# Mutations in a minibinder against a type III secretion needle subunit

The starting design was an 88-residue minibinder with two helices and an acidic tail. Its target was the EscF/YscF/HrpA family type III secretion system needle major subunit from Acanthopleuribacteraceae.

Target sequence: MPLNFTNVNDNLTSVVNTVEDAMLADLNNFDPQTASSADLISMQVGLQKWTLATNLQTNALKTLGDGLKNTVSNVR

Starting design: MSKKEIKEFTKELLEEYKEFKKSLKKTAKSMIKVVKKVIKKIAKLKKLGVDEEVLDILDKILKQKLKDWKDILELDDDDDDDDDDDDD

The two are predicted to dock like this:
């Protein structure tokens, strides 16, 4: 039975990176001088999506890490 | 499960935990850099008057996120300080 919790981290990070790339593109291309209200909303939604993805990432990784720590401590 | 199989499983589990912590700290270092960059961009936009109320909320959320990743990064070499509050 392969234990591969590092792959869980890699997969979550890959999902986050996808949303991150889109968010950074919106943020870097946002020009306050020329941006429309729709451009502002798109940038803000992108930031919120990325923030949500990173929250899910940290919560899942912390839960997994805590679970592994408890399992390792109890196997003794 | 035989005693030999339990010993092998325990060894694999401990190694995976060690690898997971190493991988997690690497991810945290990378994410800290990105979060800091985004916070700086938001601060610049707020100074230009771009929707300060929404961006101020996002700034506070991102600063908490930065703290969360820093806590993960400083997951302890002395980490078994444990909250072991194992009550018997």
């Amino acid at each position: 039975m392969p234990l591969n919790f590092t792959n869980v981290n890699d997969n979550l990070t890959s999902v986050v990176n996808t949303v991150e790339d889109a968010m950074l593109a919106d943020l870097n291309n946002f020009d306050p001088q020329t941006a429309s209200s729709a451009d502002l909303i798109s940038m803000q939604v992108g930031l919120q999506k990325w923030t949500l993805a990173t929250n899910l990432q940290t919560n899942a990784l912390k839960t997994l890490g805590d679970g592994l720590k408890n399992t390792v401590s109890n196997v003794r | 499960m035989s005693k030999k199989e339990i010993k092998e499983f325990t060894k694999e589990l401990l190694e995976e935990y060690k690898e997971f912590k190493k991988s997690l700290k690497k991810t945290a270092k990378s994410m800290i850099k990105v979060v800091k960059k985004v916070i700086k961009k938001i601060a610049k936009l707020k100074k230009l008057g771009v929707d300060e109320e929404v961006l101020d909320i996002l700034d506070k959320i991102l600063k908490q996120k930065l703290k969360d990743w820093k806590d993960i990064l400083e997951l302890d070499d002395d980490d078994d300080d444990d909250d072991d509050d194992d009550d018997d």

All structures were computed, and effects on binding were inferred from those models rather than measured.

The binder's first helix ran along the target, with Y17 and F20 against the stretch from target L61 to V72, and V34, V35 and V38 around target W50. The connecting loop met target F30, P32, L40 and Q44, and the second helix ran back past target L47 to T58. Each variant was compared with the working design, the best found up to that point. Residues below are the binder's unless marked as the target's.

1. L24A and M31Q altered the first helix, where L24 touched target L61 and M31 lay against target V16 and T54. The pair was predicted to boost binding and became the working design. A24 still reached target L61, while Q31 hydrogen-bonded to target E20. On the second helix, W69 gained contact with target L61 and D71 formed a salt bridge with target K62. An amide probably suited the nearby carboxylate, though neither mutation was tested alone.

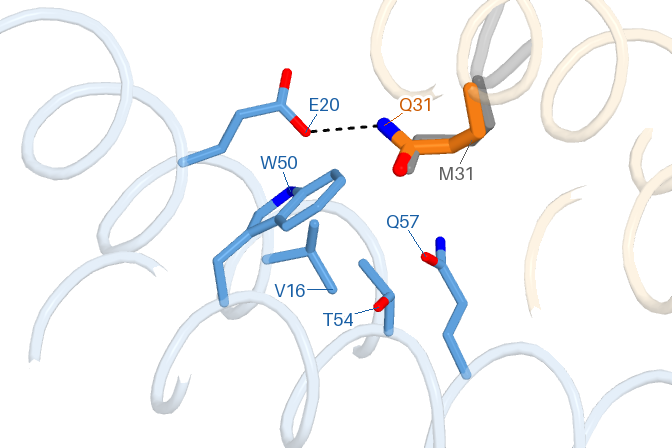
M31Q near target V16, E20, W50 and T54, with the old side chain gray, the new one orange and target residues blue. The close-ups each come from a single predicted structure, whose polar contacts are dashed; the text goes by what most predictions agree on, which may be fewer bonds.

2. Y17K and W69H replaced large aromatics: Y17 rested on target L68, K69 and V72, and W69 on target Q57, T58 and L61. This variant was predicted to diminish binding. K17 only grazed target L68 and V72, and H69 held just target T58, now with a hydrogen bond. That bond apparently could not offset the lost packing.

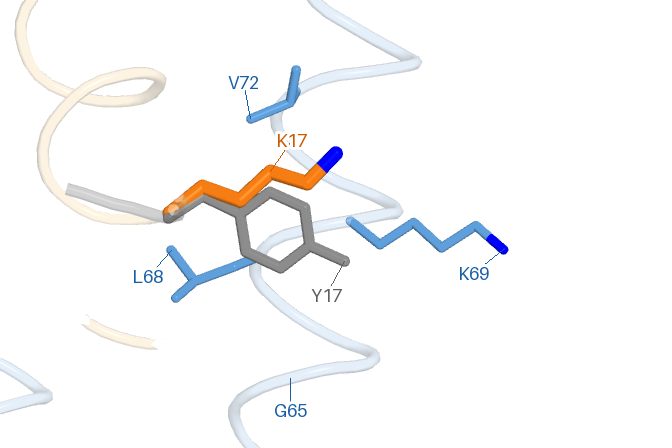
Y17K with target G65, L68, K69 and V72.

3. I61M and K70Q changed the second helix, where I61 brushed target T51 and K70 made no lasting contact. Predicted binding was about the same, and neither was kept. M61 settled against target T51, Q70 stayed clear of the target, and D51 lost its hydrogen bond to target Q44. Both sites appeared peripheral.

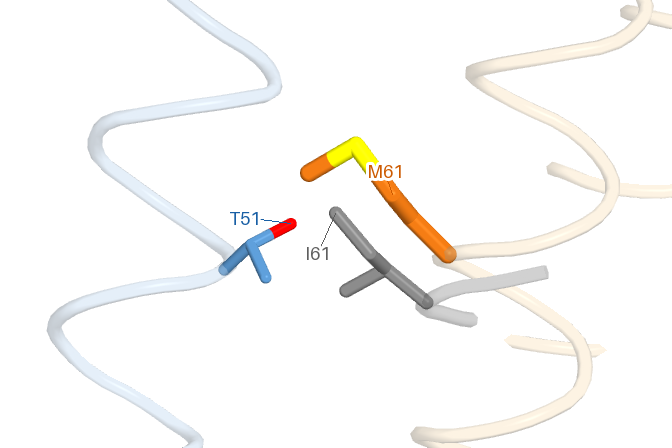
I61M beside target T51.

4. L13V and L14F replaced leucines that both touched target V72, with L13 also meeting target T71. The models indicated no real change in binding. V13 retained only target T71 and F14 scarcely reached target V72, suggesting that snug leucine packing was dispensable here.

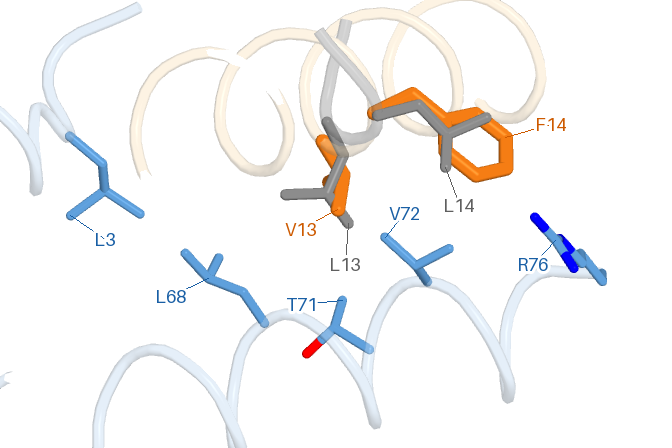
L13V and L14F near target L68, T71 and V72.

5. Q31L and L48I acted on the residue bonded to target E20 and on a leucine touching target P32. Together they were predicted to diminish binding sharply. I48 preserved its contact, but L31 lay against target T54 and could not donate a hydrogen bond to target E20. Contacts from Y17, D51 and D68 also dropped away. Position 31 was the likelier cause, consistent with a preference for a polar partner opposite the glutamate.

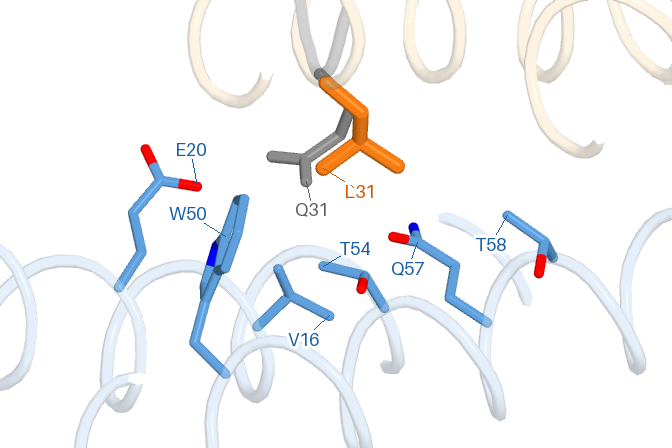
Q31L with target V16, E20, W50 and T54.

6. E16Y and F20Y introduced tyrosines. E16 had touched target L3 and F5, bonding to the latter's backbone, while F20 sat among target F5, L61, L64, G65 and L68. Binding was predicted to hold steady. Y16 disengaged, whereas Y20 kept the ring's contacts and hydrogen-bonded to the backbone of target L61. The loss and gain may have cancelled, or both may have been minor.

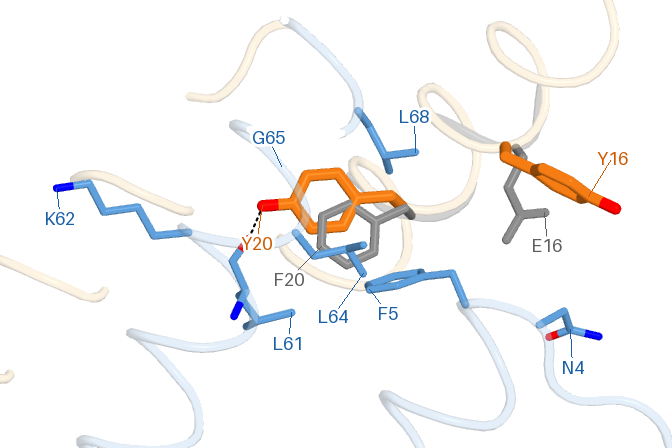
F20Y and E16Y with target F5, L61, L64, G65 and L68.

7. F20L and D51N changed that same ring and a loop aspartate, which touched target L40 and bonded to target Q44. Predicted binding remained comparable. L20 reached only target F5 and L64, and N51 only target L40. A smaller hydrophobe evidently sufficed at position 20, perhaps helped by a new contact between Y17 and target G65.

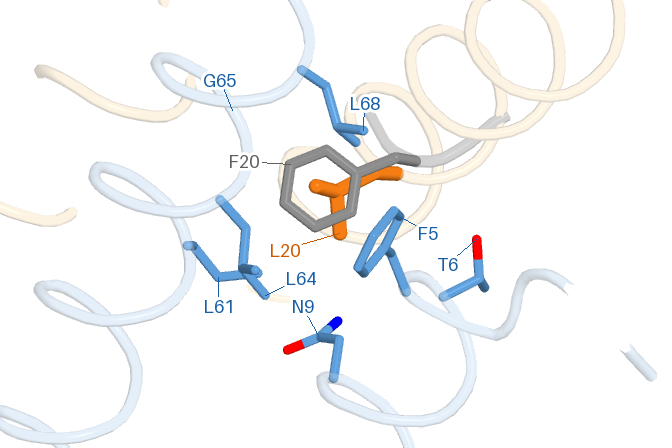
F20L with target F5, L61, L64 and L68.

8. F20Q and W69L removed the aromatics on either side of target L61. The combination was predicted to diminish binding. Q20 made only glancing contact with target F5 and L61, as did L69 with target T58, and the hydrogen bonds from E16 and T27 disappeared. A polar amide probably suited the hydrophobic patch poorly, but losing tryptophan, as in variant 2, could also explain the result.

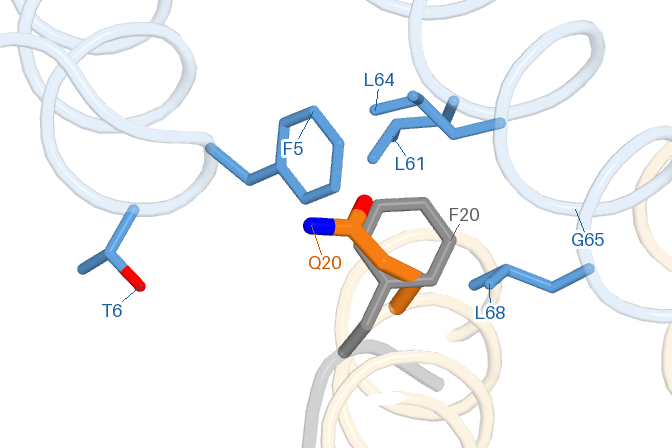
F20Q with target F5, L61, L64 and L68.

9. L13K and F20Y changed the leucine beside target T71 and V72 and the ring covering target F5 and L61. No appreciable shift in binding was predicted. K13 still touched target T71, presumably through its aliphatic stem. Y20 again bonded to the backbone of target L61, again without net benefit, while E16 lost hold of target F5.

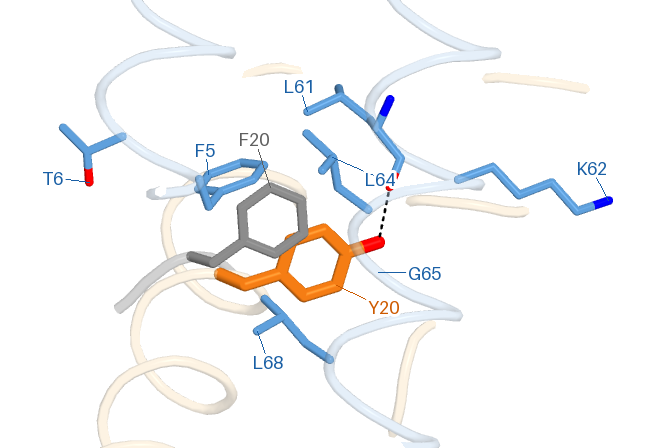
F20Y with target F5, L61, G65 and L68.

10. K65Q and D68N swapped charges for amides. K65 had touched target T51 and bonded to target T54 and N55, while D68 touched target T58 and formed a salt bridge with target K62. This variant was predicted to boost binding and became the working design. Q65 hydrogen-bonded to target T54 and the backbone of target T51, and lay against target N55. N68 kept target T58 but gave up the salt bridge, and I61 closed in on target T51. Neutral amides plausibly fitted this threonine-rich face better, although their separate contributions were unresolved.

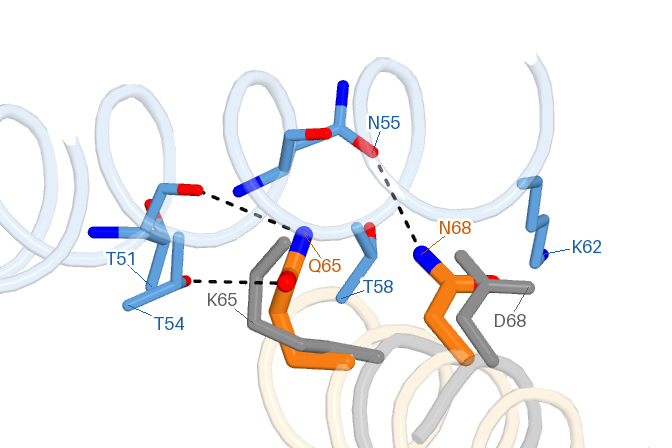
K65Q and D68N with target T51, T54, N55, T58 and K62.

11. E16L and Q65Y replaced a glutamate touching target F5 and the glutamine bonded to target T51 and T54. The models predicted greatly diminished binding. L16 made no sustained contact. Y65 kept the backbone bond to target T51 but lost target T54, and N68 parted from target T58. Since disengaging position 16 had been tolerated in variant 6, the bulky ring at 65 was the likelier cause.

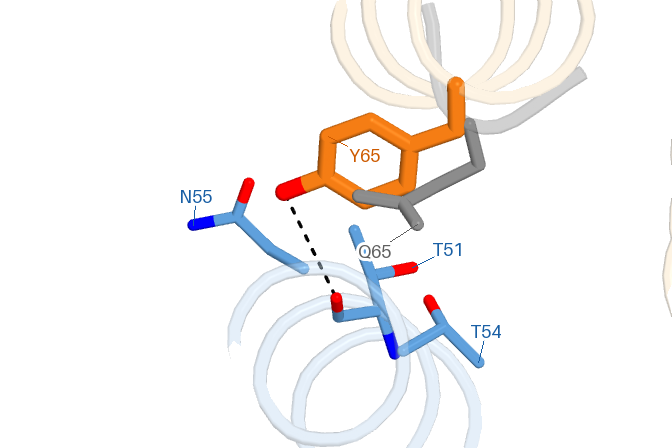
Q65Y with target T51, T54 and N55.

12. F20L and D84E combined a change in the hydrophobic patch around target F5 and L61 with one at a tail position that lacked stable contacts. Predicted binding was essentially unaltered. L20 again touched only target F5 and L64, and E84 remained free, reinforcing the inference that position 20 did not require a ring.

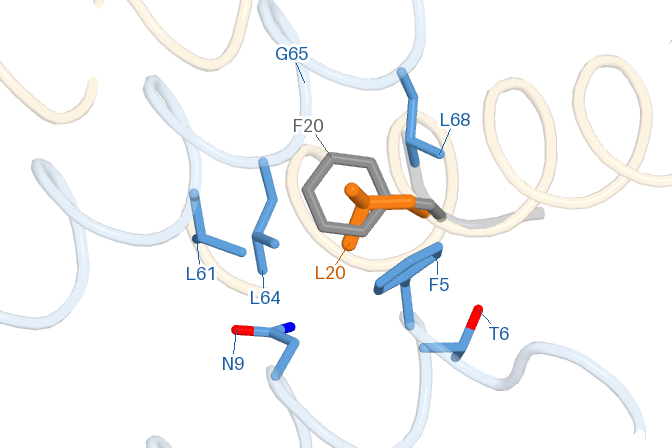
F20L with target F5, L61, L64 and L68.

13. I6T and D51E changed an isoleucine outside the interface and the aspartate touching target L40 and Q44. Their predicted effect on binding was negligible. T6 stayed unengaged, and E51 kept target L40 but not the hydrogen bond to target Q44. As in variants 3 and 7, that bond seemed expendable.

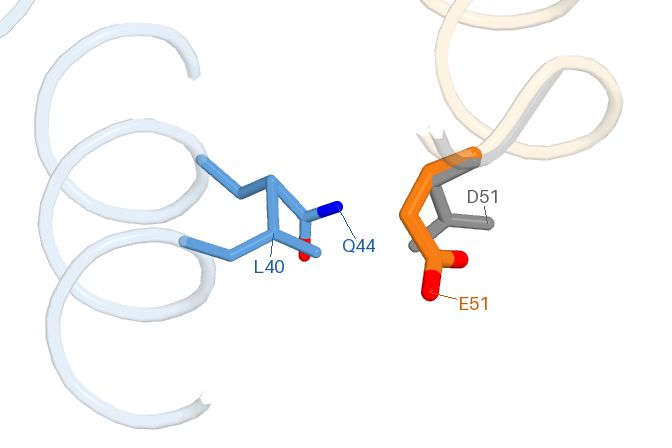
D51E with target L40 and Q44.

14. L13F and D78W placed aromatics at the leucine contacting target T71 and V72 and at a tail aspartate skimming target K69. Binding was expected to stay level. F13 exchanged target V72 for target L68, and W78 found no lasting partner, so the extra bulk seemed to add little.

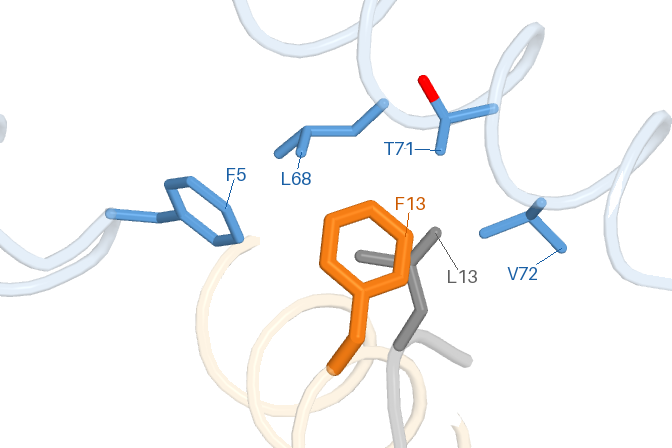
L13F with target L68, T71 and V72.

15. L14R and E16A changed residues resting on target V72 and F5, respectively. These mutations were predicted to boost binding and were carried into the working design. R14 retained target V72 and hydrogen-bonded to the backbone of target V75. A16 touched target L3 and F5, while E12 and L13 gained contact with target L3, E12 also bonding to its backbone. Arginine's reach and the room left by alanine may have helped secure both ends of the target chain, though neither effect was isolated.

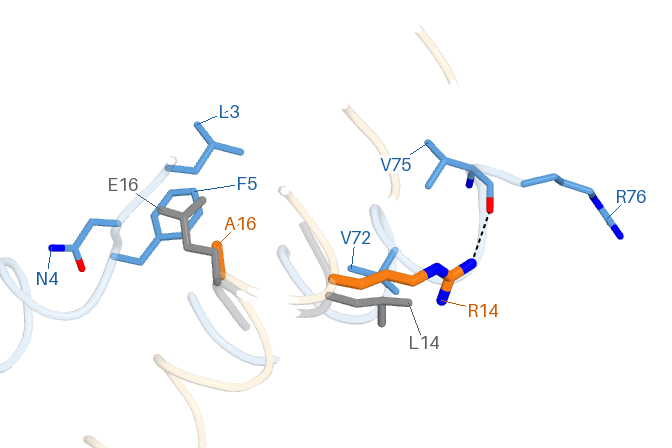
E16A and L14R with target L3, F5, V72 and V75.

16. K41M and V50N altered a lysine that touched target L27 and bonded to target N28, and a loop valine lying against target F30 and P32. Diminished binding was predicted. M41 touched the same residues without the hydrogen bond, N50 disengaged, and D51 lost its bond to target Q44. Either the missing donor at 41 or a polar group facing a hydrophobic patch could have been responsible.

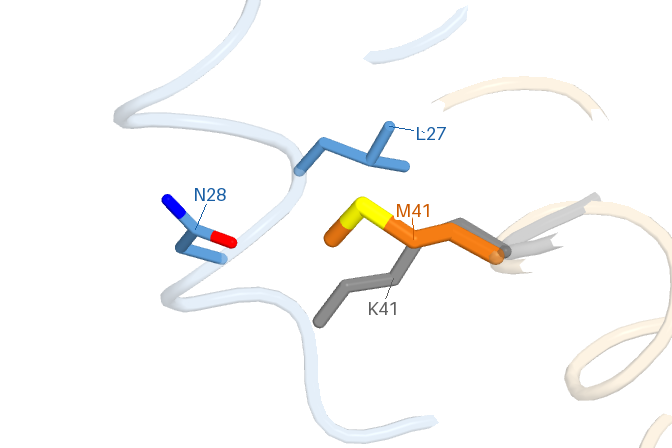
K41M with target L27 and N28.

17. L13R and L45N replaced leucines, the first touching target L3, T71 and V72, the second target F30, P32 and M43. This pair was predicted to diminish binding substantially. R13 kept only target T71 and N45 only target F30, while E12 and A16 also lost target L3. Earlier tolerance of lysine at 13 pointed toward L45N, but that test preceded the contact between L13 and target L3, so both may have contributed.

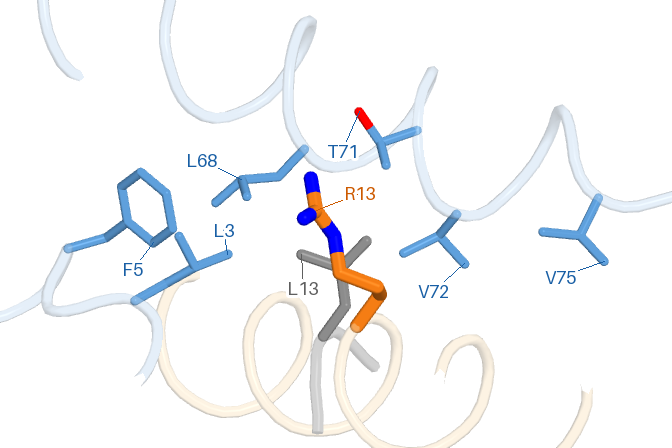
L13R with target L3, T71 and V72.

The best design overall was variant 15, carrying L14R, E16A, L24A, M31Q, K65Q and D68N. It was predicted to bind far better than the starting design, and its interface was modelled with confidence.

Final design: MSKKEIKEFTKELREAYKEFKKSAKKTAKSQIKVVKKVIKKIAKLKKLGVDEEVLDILDKILKQQLKNWKDILELDDDDDDDDDDDDD

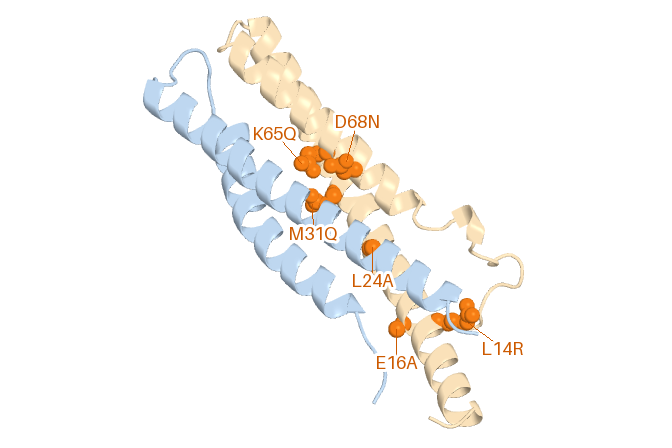
The final complex, with the target pale blue, the binder pale orange and side chains that differ from the start as orange spheres.

The predictions favored hydrophobic packing along the target, combined with well-placed polar groups. Because mutations came in pairs, preferences at single positions remained inferences. Phenylalanine, tyrosine or leucine served at 20, against target F5 and its neighbors, flanked by large aromatics at 17 and 69. L45 and V50 covered target F30 and P32, while the untested valines at 34, 35 and 38 surrounded target W50. The favored polar residues were glutamine at 31 opposite target E20, amides at 65 and 68 along target T51 to T58, and lysine at 41 beside target N28. Alanines at 16 and 24 and arginine at 14 accompanied gains.

The predictions argued against leucine at 31, tyrosine at 65, smaller residues at 69, and polar replacements at 17, 20, 45 or 50. Position 13 was permissive, although arginine was suspect once the leucine there engaged target L3. The changes tried at 6, 51, 61, 70 and in the tail offered no predicted advantage.